Shaping a minibinder against PilZ

A tryptophan sits on a strand of the pilus assembly protein PilZ from Sphingomonadaceae, its broad ring in the company of a methionine, a leucine and several arginines. An 85-residue minibinder faced this site with its second and third helices. Every structure here was computed, as was every verdict on whether a swap raised, lowered or preserved binding; nothing was measured.

The target, possibly one domain of the full protein: MAATLSDDRSEPRDEVHHRSSAMLADERRVTVLIVNLSPSGLMIRSDVAVGAGDWLFIRLPAVGDVRVVVRWALGGRIGCQLERPIPANRYHAVLGAMAG

The starting binder: NVEMLSEEEKKEALEFLRRSLAYLKKLQKEVKGKNEKALTIIEFWINNTKDIIRQVKNGEIAKKFALSAMEDVREIIEALKKLLA

Each mutant was made from the best binder so far, called the parent.

The first swap, E75W, replaced a helix 3 glutamate that lay against the target's Arg77 and formed a salt bridge with it. For this binder, the swap was predicted to hinder binding. Tryptophan still touched Arg77, but that apparently did not repay the lost charge pairing.

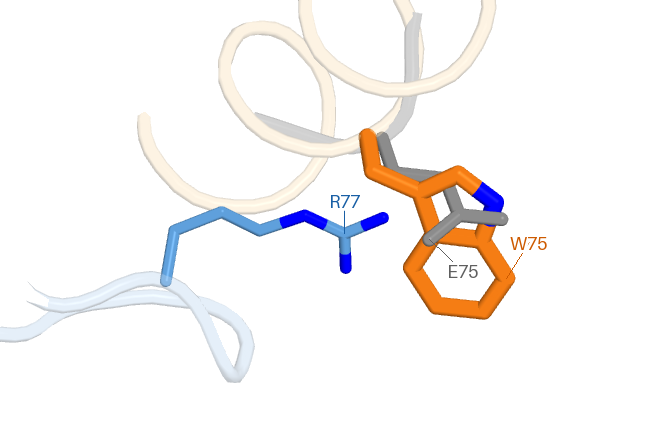
E75W beside target Arg77, with the old side chain gray, the new one orange and the target blue. In every panel, a dashed line is a polar contact in that particular model; the description keeps to bonds found in a majority of the models.

E71D+A79R changed two helix 3 residues: Glu71, which grazed target Arg45 and Arg77, and Ala79, which rested on target Leu74. After these swaps, predicted affinity was far lower. No reliable pose emerged. A long, charged arginine may fit poorly against Leu74, though neither swap was tested alone.

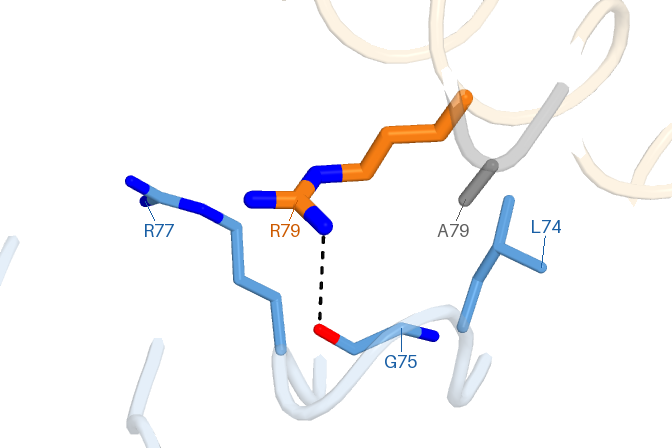
A79R with target Leu74, Gly75 and Arg77.

On helix 2, I41F put a ring in place of an isoleucine nestled against target Trp72 and Leu74. Set against the parent, the mutant's computed affinity came out far behind. Its placement was uncertain, and the rigid ring was perhaps the wrong shape for the space.

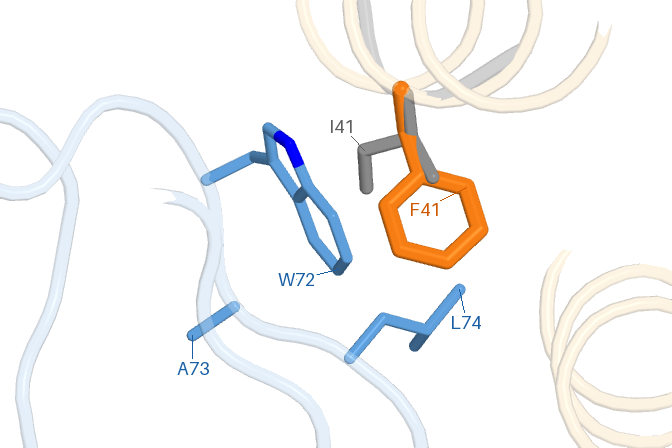
I41F overlaid on the parent's pose, with target Trp72 and Leu74.

F44M+L80P altered the binder's Phe44, which touched target Arg13, Met43 and Trp72, and its Leu80, which touched target Leu74. The pair severely hindered modelled binding and left no convincing complex. Proline could have disrupted helix 3, while methionine lacks phenylalanine's flat face; either might have been responsible.

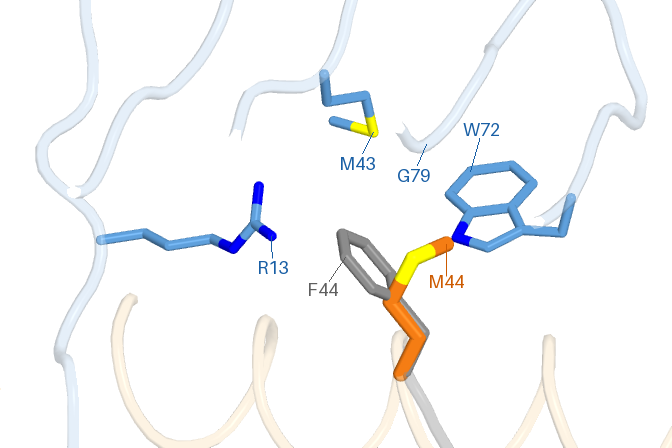
F44M overlaid on the parent's pose, with target Arg13, Met43 and Trp72.

N48L replaced a helix 2 asparagine that hydrogen-bonded to target Asn36. Afterward, predicted affinity was higher. Leucine gave up that bond and settled against target Arg13. Arginine has a hydrocarbon stem beneath its charged tip, and covering it may have been worth more than a hydrogen bond that water could also supply. This mutant became the parent.

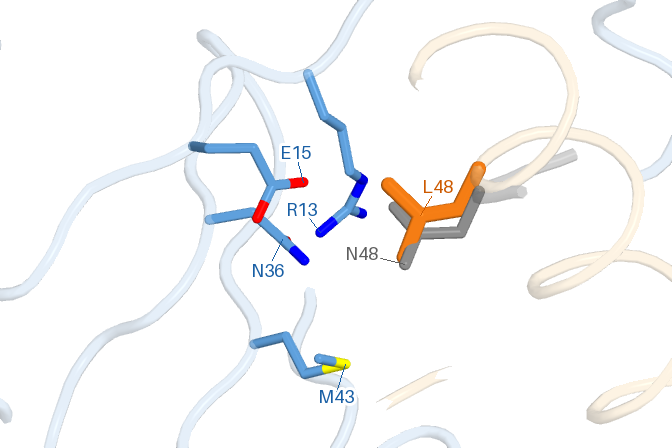
N48L among target Arg13, Glu15, Asn36 and Met43.

L80Y exchanged the binder's Leu80, in contact with target Leu74, for tyrosine. Its expected affinity fell far behind the parent's. The binder could not be placed with confidence, possibly because a larger ring with a polar tip suited this small greasy contact poorly.

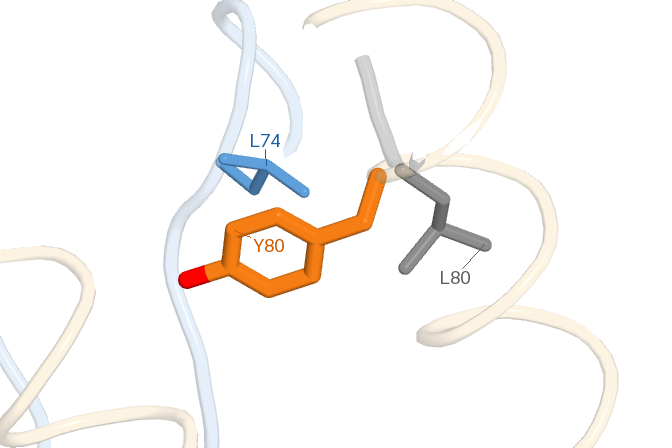
L80Y beside target Leu74.

D72Y replaced the helix 3 aspartate that formed salt bridges with target Arg45 and Arg77. The swap was predicted to hinder binding greatly, and no dependable pose was found. A neutral tyrosine presumably could not stand in for a negative charge between positive side chains.

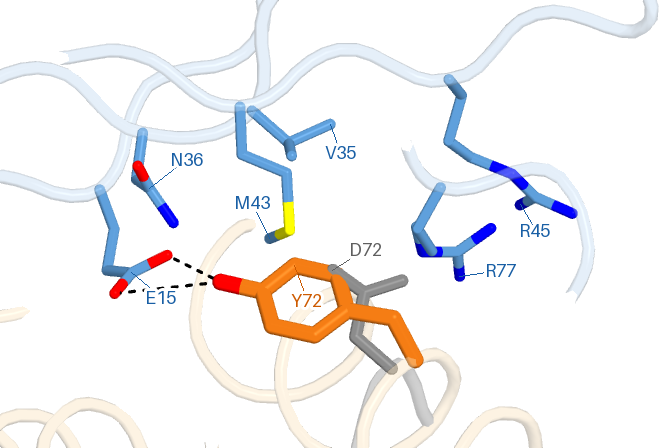
D72Y with target Met43, Arg45 and Arg77.

K64M+D72L put leucine at that same position and also changed the binder's Lys64, which only brushed target His17. Computed affinity was far lower afterward, with the binding geometry unresolved. The effect of K64M could not be separated out, but losing the aspartate's salt bridges was again the likeliest cause.

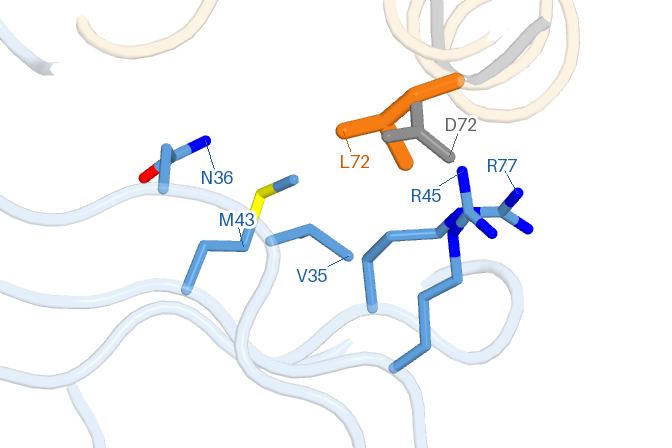
D72L overlaid on the parent's pose, with target Arg45 and Arg77.

L48E+E75D changed the binder's Leu48, lying on target Arg13, and shortened its Glu75, paired with target Arg77. Predicted affinity came out about even with the parent, which was retained. Asp75 kept both the packing and the salt bridge. Glu48 hydrogen-bonded to target Asn36 but sat near the like charge of target Glu15, so gains and losses may have cancelled.

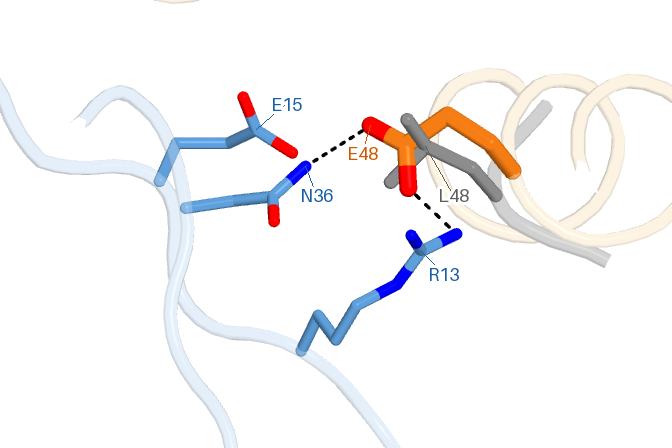
L48E with target Arg13, Glu15 and Asn36.

D51Q+A66V replaced Asp51 on helix 2, hydrogen-bonded to the backbone of target Arg13, and Ala66 on helix 3, which had no lasting target contact. Together they helped modelled binding. Gln51 kept the backbone bond and added packing against target Pro12 and Arg13, while Val66 stayed off the interface. The binder's Ile52 also picked up a contact with target Glu15 as its Ile61 lost one. Glutamine's longer reach was a plausible explanation, although an indirect contribution from valine could not be excluded. Both swaps joined N48L in the parent.

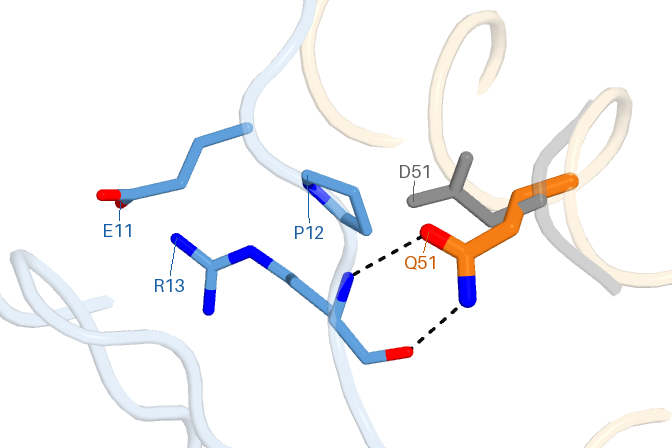
D51Q beside target Glu11, Pro12 and Arg13.

Q51L then exchanged that glutamine, with its packing and backbone bond, for leucine. After the swap, predicted affinity was lower. Leucine still touched target Arg13 but lost Pro12 and the hydrogen bond. This stretch of target loop seemed to prefer a side chain with a polar end for its backbone.

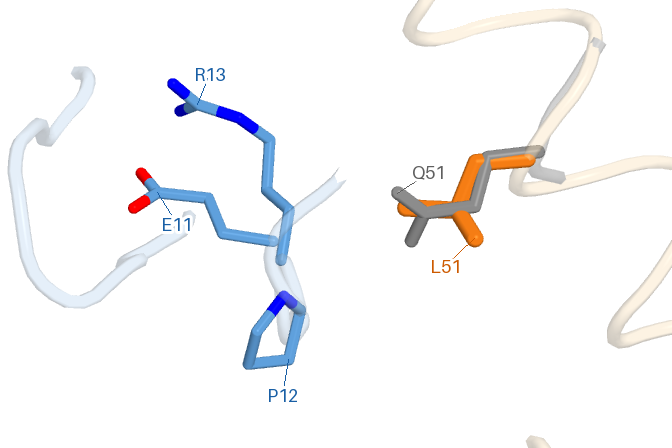
Q51L beside target Glu11, Pro12 and Arg13.

I52R+S68N changed the binder's Ile52, resting on target Glu15, and its Ser68, hydrogen-bonded to target His17 and Arg45. The mutant's computed affinity came out behind the parent's. Arg52 gained a salt bridge to Glu15 and a bond to the target's Arg13 backbone, but Asn68 held no steady contact. The binder's Asp72 also lost its bridge to Arg45, its Phe65 left His17, and its Gln51 no longer packed against Arg13. Those losses probably outweighed the new bonds.

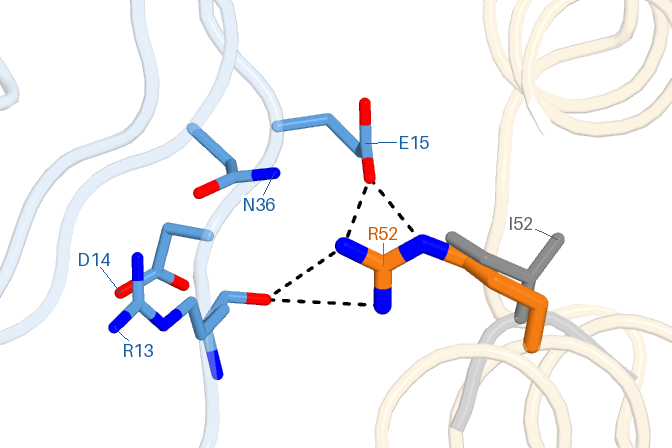
I52R with target Arg13, Asp14, Glu15 and Asn36.

I41L+L80F altered two binder residues touching target Leu74, the first of which also met Trp72. The pair was predicted to hinder binding badly, and the complex had no trustworthy arrangement. Both replacements were hydrophobic, suggesting that shape mattered here as well as greasiness, though the blame could not be divided.

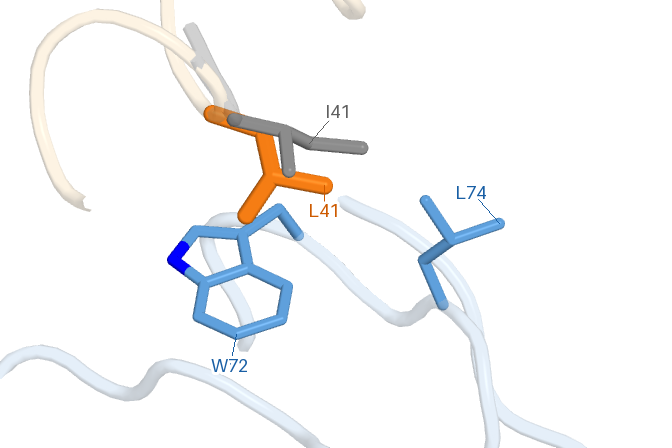
I41L overlaid on the parent's pose, with target Trp72 and Leu74.

K50F+A69K replaced Lys50 on helix 2, salt-bridged to target Asp7, and Ala69 on helix 3, which scarcely reached target Glu15. Afterward, expected affinity was lower. Lys69 formed a salt bridge with Glu15, but Phe50 found no stable partner. The binder's Phe65 and Ser68 both lost target His17, and Ser68 lost its backbone bond to target Arg45. Trading one salt bridge for another seemed to have unsettled the neighboring contacts.

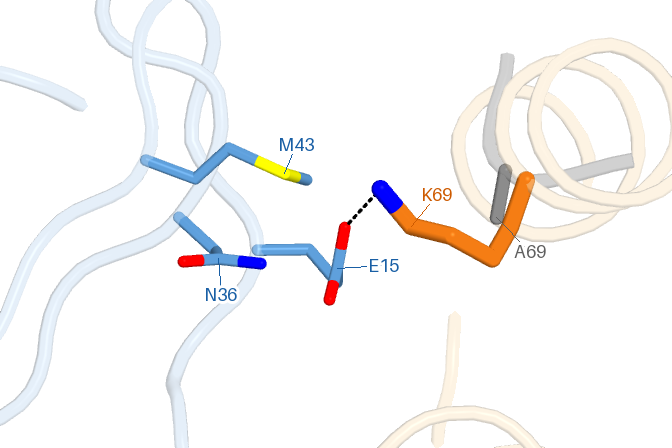
A69K with target Glu15, Asn36 and Met43.

D72Y+A79D removed the binder's aspartate between target Arg45 and Arg77 and introduced one where its Ala79 met target Leu74. Predicted affinity came out far behind the parent's, without a credible pose. D72Y alone had done similar damage earlier, so the result said little about Asp79.

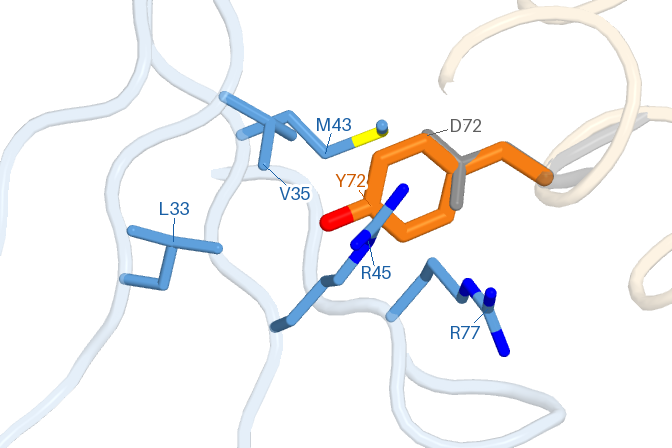
D72Y overlaid on the parent's pose, with target Met43, Arg45 and Arg77.

W45M replaced the helix 2 tryptophan that leaned on target Met43 and Trp72. For this binder, the swap was computed to be roughly neutral, and the parent stayed. The new methionine made no steady contact. Elsewhere, binder Asp72 touched target Met43 and neared the like charge of Glu15, binder Ile76 shifted from target Leu74 to Arg77, and binder Glu75 lost its salt bridge. These contacts did not explain why losing so large a ring cost so little.

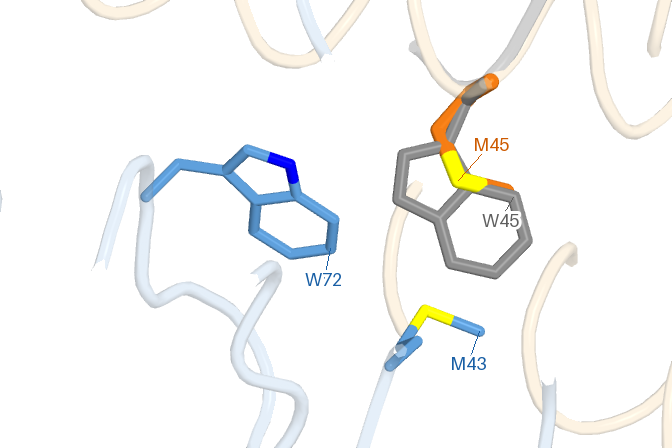
W45M beside target Met43 and Trp72.

L48N+Q51D returned two helix 2 residues, both lying against target Arg13, to their starting identities while keeping Val66. After these swaps, predicted affinity was lower. Asn48 bonded to target Asn36 again and Asp51 held the Arg13 backbone, but their packing on the loop vanished. Old contacts from the binder's Gln55, Ile61 and Ala69 returned without making up the difference. This suggested that positions 48 and 51 mattered together, and that Val66 alone could not supply the accumulated gain.

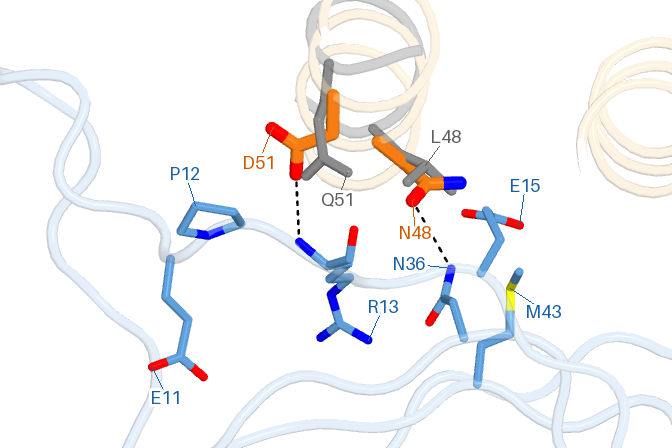
L48N+Q51D with target Pro12, Arg13, Glu15 and Asn36.

F44D put an aspartate in place of the binder's ring that contacted target Arg13, Met43 and Trp72. Set against the parent, its modelled affinity came out far behind. Asp44 made a salt bridge with target Arg71 and a hydrogen bond with Trp72, but these were apparently poor compensation for broad nonpolar packing.

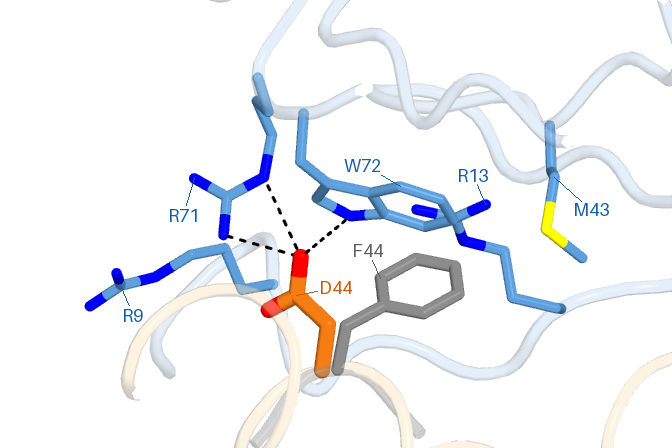
F44D with target Arg13, Met43, Arg71 and Trp72.

The best design overall carried N48L+D51Q+A66V. It was predicted to bind far better than the starting binder, and its interface was modelled with confidence.

Its sequence: NVEMLSEEEKKEALEFLRRSLAYLKKLQKEVKGKNEKALTIIEFWINLTKQIIRQVKNGEIAKKFVLSAMEDVREIIEALKKLLA

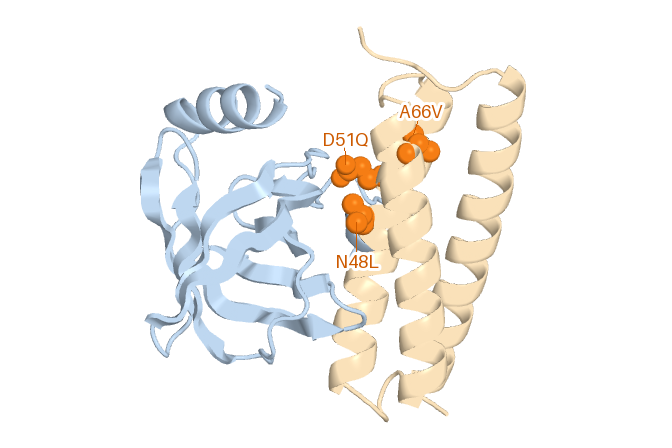
The final complex, with the target pale blue, the binder pale orange and the N48L, D51Q and A66V side chains as orange spheres.

The predictions favored a closely fitted hydrophobic surface over the target's Met43, Trp72 and Leu74, built from the binder's Ile41, Phe44, Ala79 and Leu80. Every mutant that altered one of these fared far worse, though Ala79 was never changed alone. Rings at 41 or 80 and an acid at 44 were the clearest things to avoid, whereas the binder's Trp45 could give way to methionine.

Opposite the target's Arg45 and Arg77, they favored negative charge: aspartate at binder position 72 and an acid at 75, where either length seemed acceptable. Nearby, new salt bridges to target Glu15 did not pay off in mutants that also lost contacts made by the binder's Phe65 and Ser68.

The predicted gains lay along the target's Pro12 and Arg13 loop. There the favored binder offered leucine at 48 and glutamine at 51, adding packing while keeping a hydrogen bond to the target's backbone.